Client: The target is a helix-turn-helix domain-containing protein from Clostridia, or possibly one domain of it: MARKDECREFKSMDDLPLMLTPYDLRDFLGKGQRQTYELINRDDFPKVKDGPHIKIPKWLLIEYINDKVRKGEPL

The starting binder is a nanobody: QVQLQESGGGLVQAGGSLRLSCAASGSTSSIVIMGWYRQAPGKQRELVAHSNDVGYIDYADSVKGRFTISRDNAKNTVYLQMNSLKPEDTAVYYCNAIARVSLGNYEPYWGQGTQVTVSS

In silico complex, binder last:
Amino acid sequence: MARKDECREFKSMDDLPLMLTPYDLRDFLGKGQRQTYELINRDDFPKVKDGPHIKIPKWLLIEYINDKVRKGEPL
Amino acid sequence: QVQLQESGGGLVQAGGSLRLSCAASGSTSSIVIMGWYRQAPGKQRELVAHSNDVGYIDYADSVKGRFTISRDNAKNTVYLQMNSLKPEDTAVYYCNAIARVSLGNYEPYWGQGTQVTVSS
């Protein structure tokens, strides 16, 4: 990870909050807003819906990413 | 459906200790995260501590070193040991669980809250 990468506020998974906002996810992935919500809206993507707010549990995000990598599927 | 029941709140002098318990019932095999939030009068509800089912734990900075969350997965119960209590810890403490309701979809569940009052 580049030292001065301003698109990212997180240096590692340890820096992420236990419950990510969509904004946290966007910064972590380095994607735009639209691409981030396309990911969030997949049927199998882990999300917590609490009224108008969406949170992404960090540990479930890690499992999701690892599963996609293991299966050779695009993130 | 998940139901949560808190216990252990009360009145304590500053510097004292309390232990909160929260027992989950219903569809408890679906629970992936349990934890505690608190809400003081006139303030927003804030995270105190979370624990997942494999031992990952996070604390609010204001309680680190004073509070300890623990989880008994066999009993679907989460505990909050609160030491060195301060008047600013006074709040209603809410148990929270995050449970899977369908593929990719998780929902929060809340207890009714238990009052913690720390007097000087």

Where does it sit?

Consultant: CDR3 lies along target residues D44 to D50, pairing backbones with K47 and K49. CDR1 and CDR2 cover a largely hydrophobic patch around target L18, M19 and W59. Numbering runs sequentially along each chain. All structures and changes in binding here are computed, not measured.

Client: Binder G104 makes a backbone hydrogen bond with target K47. Is predicted binding weaker or stronger with G104I?

Consultant: Weaker, and no reliable pose emerges. The loop may need glycine's small size or flexibility.

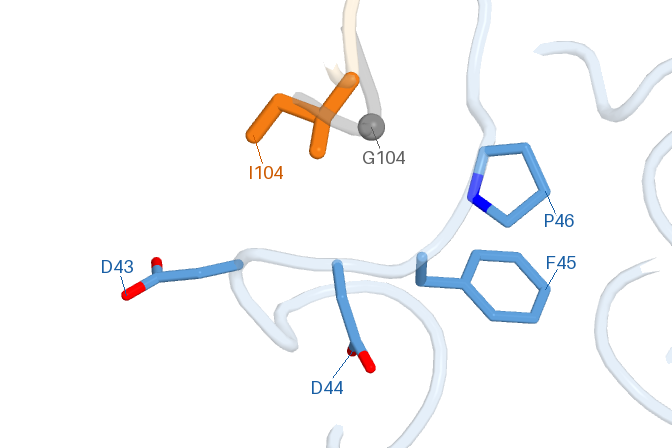
G104I beside target D43, D44, F45 and P46, with the old side chain gray, the new one orange and target residues blue. Only one of the repeated predictions is pictured each time, with dashes for its possible hydrogen bonds; the text counts only contacts that most of the models share.

Client: Binder Y56 rests on target L18 and K58, while N105 grazes K47 and K49. Is the Y56E, N105D mutant predicted to bind worse than the running best?

Consultant: No, better, so both mutations carry forward. E56 lies against target W59, and D105 brushes K47. Negative charge may suit this lysine-rich site, though neither mutation can be credited alone.

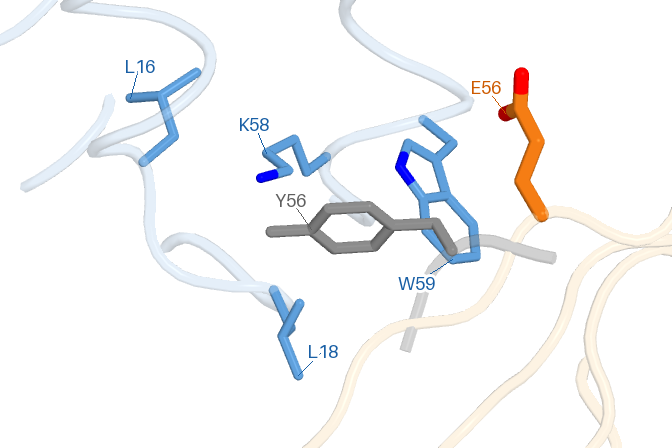
Y56E with target L16, L18, K58 and W59.

Client: Binder Y106 contacts target P46, K47, V48 and L60. Does Y106M lose predicted affinity?

Consultant: No, it gains a great deal and becomes the running best. M106 nestles among target P46, V48, P57 and L60, with backbone bonds to K47 and K49. Binder G104 adds a backbone bond to D43, and D105 gains a salt bridge to K47 and packing against K49. Flexible methionine probably fits this hydrophobic hollow better, letting the loop settle.

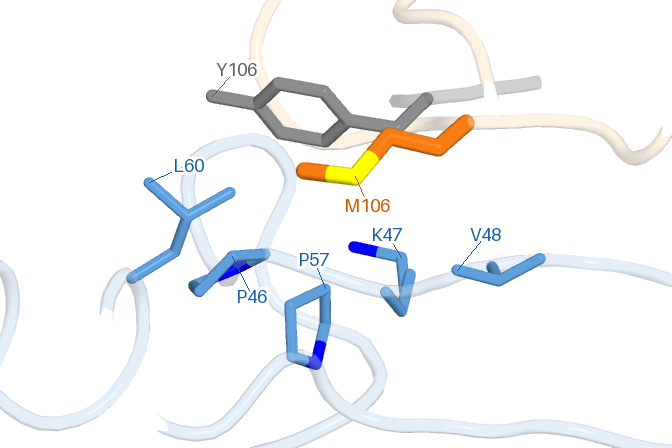
Y106M with target P46, K47, V48, P57 and L60.

Client: Binder D53 only skims target W59. Weaker or stronger in the prediction: the binder with D53S?

Consultant: Much weaker. S53 has no lasting contact, and binder D105 loses its packing and salt bridge with target K49. The aspartate's slight contact doesn't explain so large an effect.

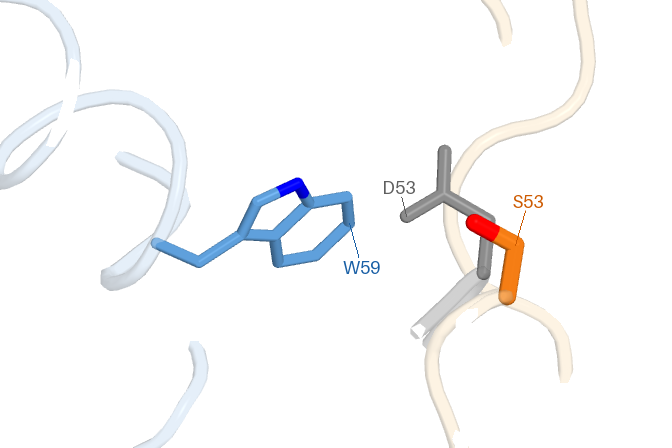
D53S with target W59.

Client: Binder I57 grazes target L18, and L103 leans on D44. Is the I57F, L103F mutant expected to bind worse than the running best?

Consultant: Yes, far worse. F57 finds no steady partner, F103 still meets target D44, and binder M106 picks up K47, but D105 lets go of K49. Either ring might disturb the fit.

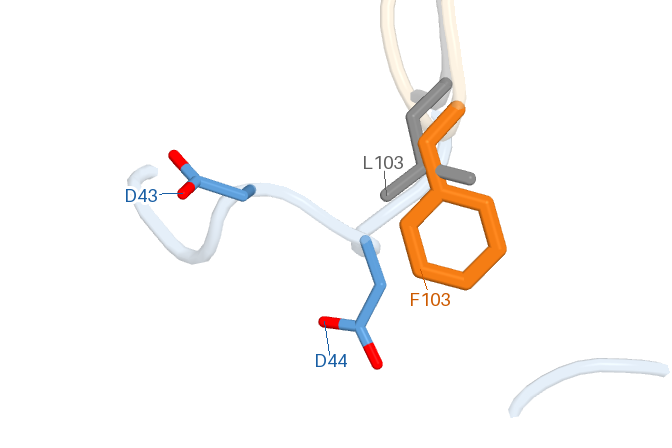
L103F with target D43 and D44.

Client: Binder I98 sits against target V48, while E107 brushes V48 and K49. Does I98F with E107L lose modelled affinity?

Consultant: Yes, a lot. Yet F98 reaches target M19 as well as V48, L107 presses on K49, and M106 adds K47. The contacts don't explain the loss; crowding or removing an acid near a lysine might.

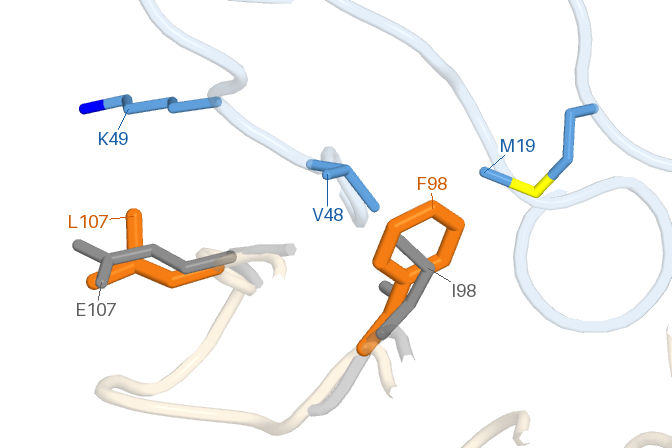
I98F and E107L with target M19, V48 and K49.

Client: Binder L103 touches target D44, and G104 bonds to the backbones of D43 and K47. Is computed binding weaker or stronger with L103T and G104V?

Consultant: Far weaker. T103 holds no steady contact, V104 touches target D44 but lacks both bonds, and D105 stops packing against K49. Together with G104I, this suggests that position 104 tolerates branched side chains poorly, though L103T may contribute.

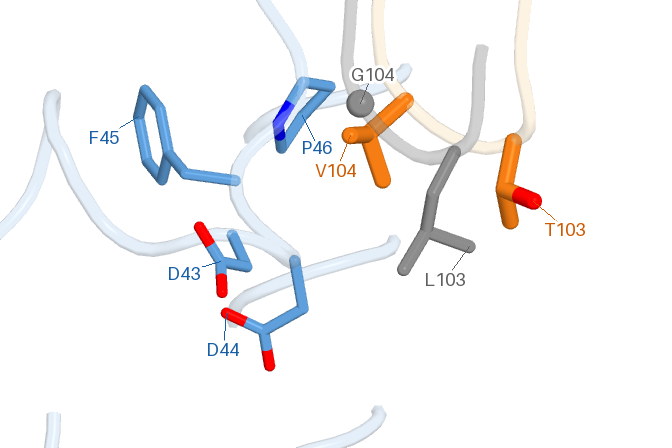
G104V and L103T with target D43, D44, F45 and P46.

Client: Binder N52 rests on target W59, while D58 contacts L18 and hydrogen-bonds to its backbone. Is the N52S, D58M mutant predicted to bind worse than the running best?

Consultant: Yes, much worse. Both replacements keep their partners, but the hydrogen bond disappears. Binder M106 adds contact with K47, while D105 loses packing against K49. The missing bond is a plausible cause, although this pair cannot isolate it.

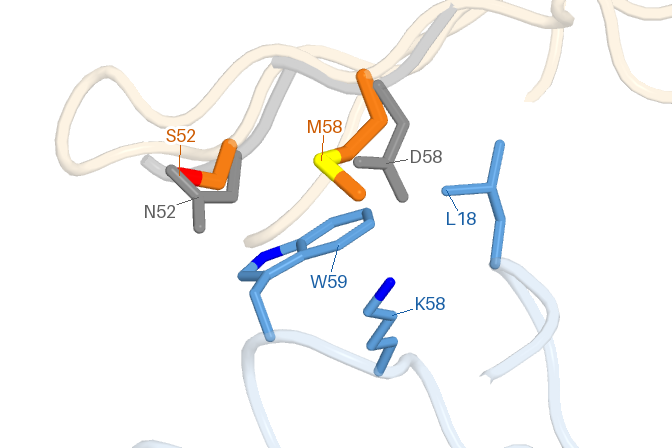
D58M and N52S with target L18, K58 and W59, the old binder overlaid on the new pose.

Client: Binder V32 now lies against target W59, and V54 has no stable contact. Does V32Y with V54I lose predicted affinity?

Consultant: Yes, heavily, and the binder cannot be placed with confidence. Tyrosine may be too large beside target W59, but either mutation could be responsible.

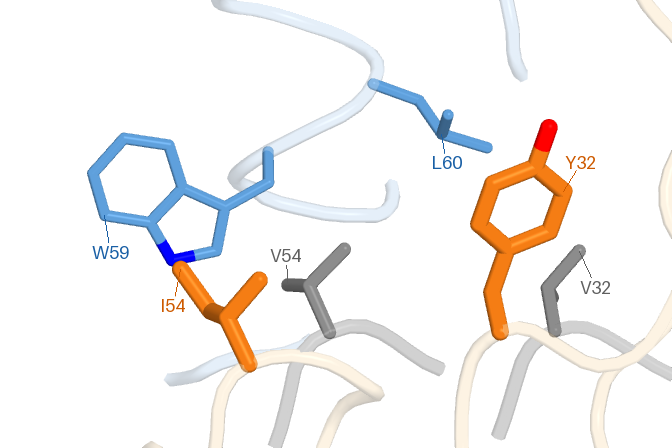
V32Y and V54I with target W59 and L60.

Client: Binder D105 forms salt bridges with target K47 and K49. Weaker or stronger, as modelled, with D105Y?

Consultant: Neither, so the running best keeps D105. Y105 lies along both lysines, and binder M106 adds contact with K47. Ring packing may make up for the lost salt bridges.

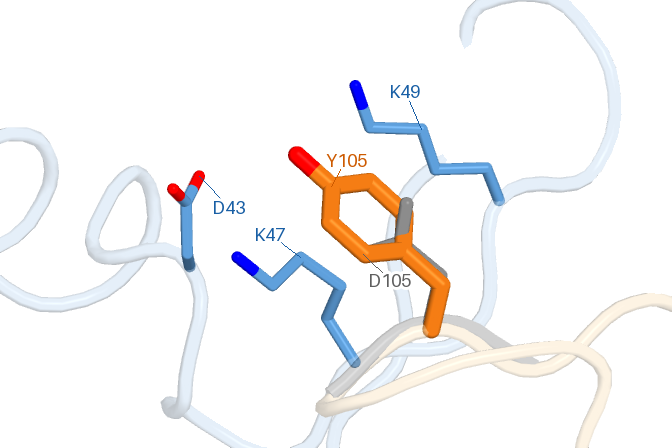
D105Y with target D43, K47 and K49.

Client: Binder L103 meets target D44, and P108 meets D50. Is the L103Y, P108D mutant expected to bind worse than the running best?

Consultant: Yes, far worse, with no dependable pose. D108 might repel target D50 or loosen a loop that proline stiffens, and the tyrosine could also interfere.

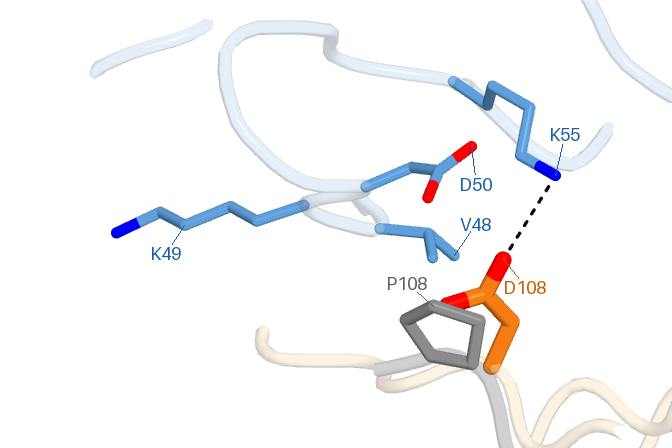
P108D with target V48, K49, D50 and K55.

Client: Binder D58 has that hydrogen bond to the backbone of target L18. Does D58G lose computed affinity?

Consultant: Yes, it does. G58 hardly reaches L18, although binder M106 gains contact with K47. Losing the side chain's bond and packing probably accounts for it.

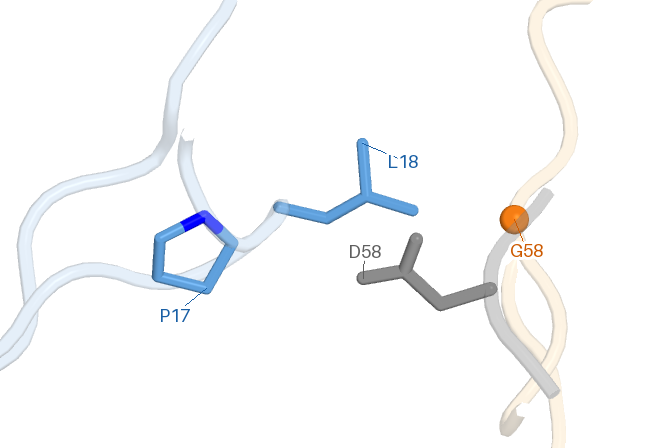
D58G with target P17 and L18.

Client: Back to binder D53, at the edge of target W59. Is predicted binding weaker or stronger with D53T?

Consultant: Much weaker. T53 makes no consistent contact, and binder D105 loses packing against target K49. As with serine, the cause may be indirect, perhaps charge or loop shape.

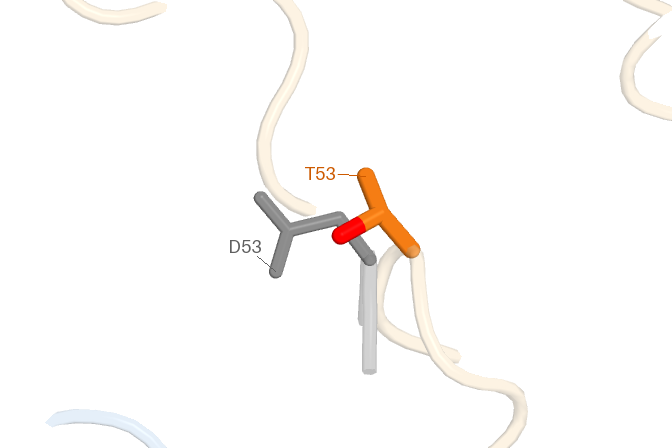
D53T, with the old binder overlaid on the new pose and no target residue near enough to draw.

Client: D58I replaces the binder aspartate bonded to target L18. Is this mutant modelled as binding worse than the running best?

Consultant: Yes, far worse, and its placement is uncertain. Methionine, glycine and isoleucine all lack the carboxylate, which suggests that the hydrogen bond matters more here than hydrophobic bulk.

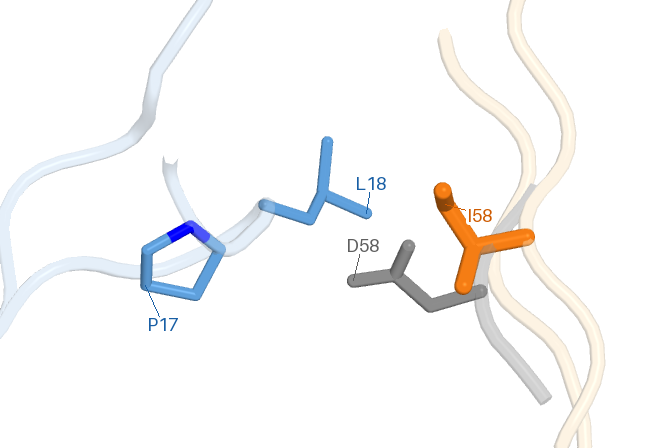
D58I with target P17 and L18.

Client: Binder M106 sits among target P46, V48, P57 and L60. Does M106I lose predicted affinity?

Consultant: Yes, a great deal, leaving no trustworthy pose. Hydrophobicity alone seems insufficient: isoleucine is shorter and branches near the backbone, so it may not reach into the hollow.

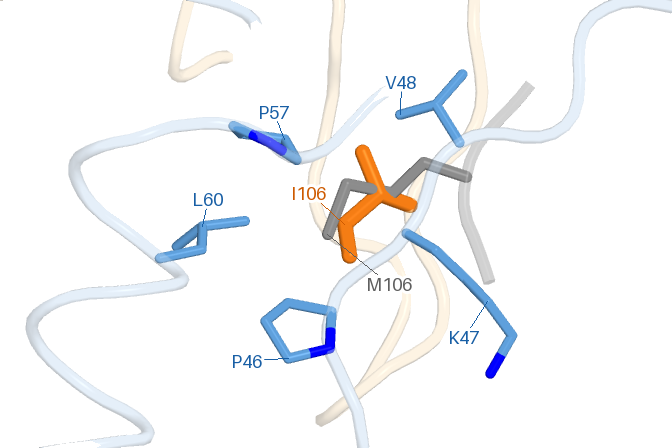
M106I with target P46, K47, V48, P57 and L60.

Client: Binder V32 touches target W59, and I33 touches L18 and W59. Is expected binding weaker or stronger with V32L and I33F?

Consultant: Far weaker, with no convincing arrangement of the complex. Both mutants that enlarge CDR1 residues fare badly, so space here may be tight.

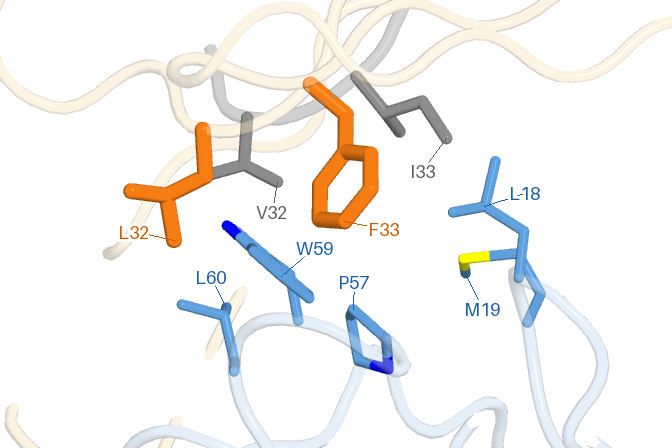
I33F and V32L with target L18, M19, P57, W59 and L60.

Client: Binder D53 and R100 lightly touch target W59 and L60, respectively. Is the D53R, R100K mutant predicted to bind worse than the running best?

Consultant: Yes, much worse. Neither new residue holds a contact. Binder R45 gains a salt bridge to target D50, but target K49 loses its contacts with D105 and its backbone bond with M106. That fits a preference for aspartate at 53, though R100K may share the blame.

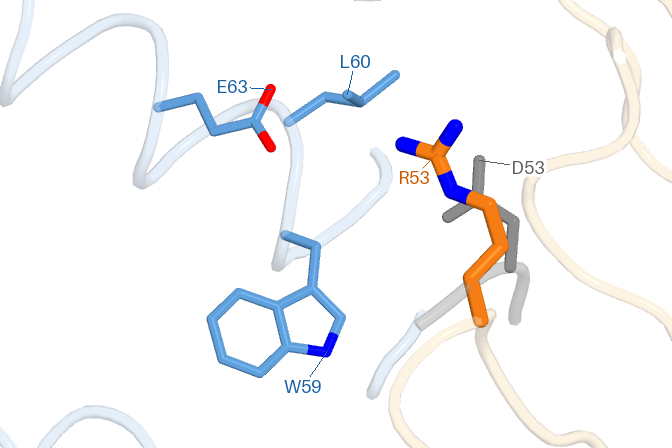
D53R with target W59, L60 and E63.

Client: Which design comes out best overall?

Consultant: The one carrying Y56E, N105D and Y106M. It is predicted to bind far better than the start, with moderate confidence in its interface: QVQLQESGGGLVQAGGSLRLSCAASGSTSSIVIMGWYRQAPGKQRELVAHSNDVGEIDYADSVKGRFTISRDNAKNTVYLQMNSLKPEDTAVYYCNAIARVSLGDMEPYWGQGTQVTVSS

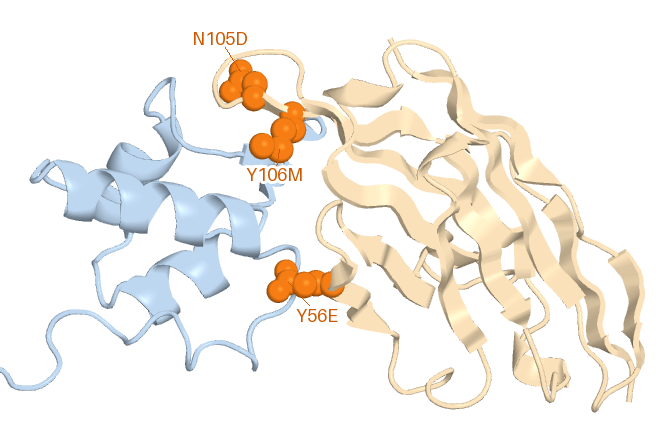
The final complex, with the target pale blue, the binder pale orange and side chains that differ from the start as orange spheres.

Client: So what does this target want from a binder?

Consultant: The predictions favor a CDR3 that pairs backbones with target D43, K47 and K49, with glycine at 104 and flexible methionine at 106 in the hydrophobic hollow. At binder position 105, aspartate or tyrosine can engage the two lysines. Binder I98, L103 and P108 supply the flanking contacts.

Over target L18 and W59, they favor keeping the binder's modest hydrophobic V32 and I33, and D58 for its hydrogen bond. E56, which finally rests on L18, is supported only alongside N105D. Binder D53 is worth keeping despite its slight contact.

They argue against branched residues at 104, isoleucine or tyrosine at 106, and replacing the aspartates at 53 or 58. Larger residues in CDR1 and rings at 98 or 103 also look unfavorable, though that evidence comes only from paired mutations.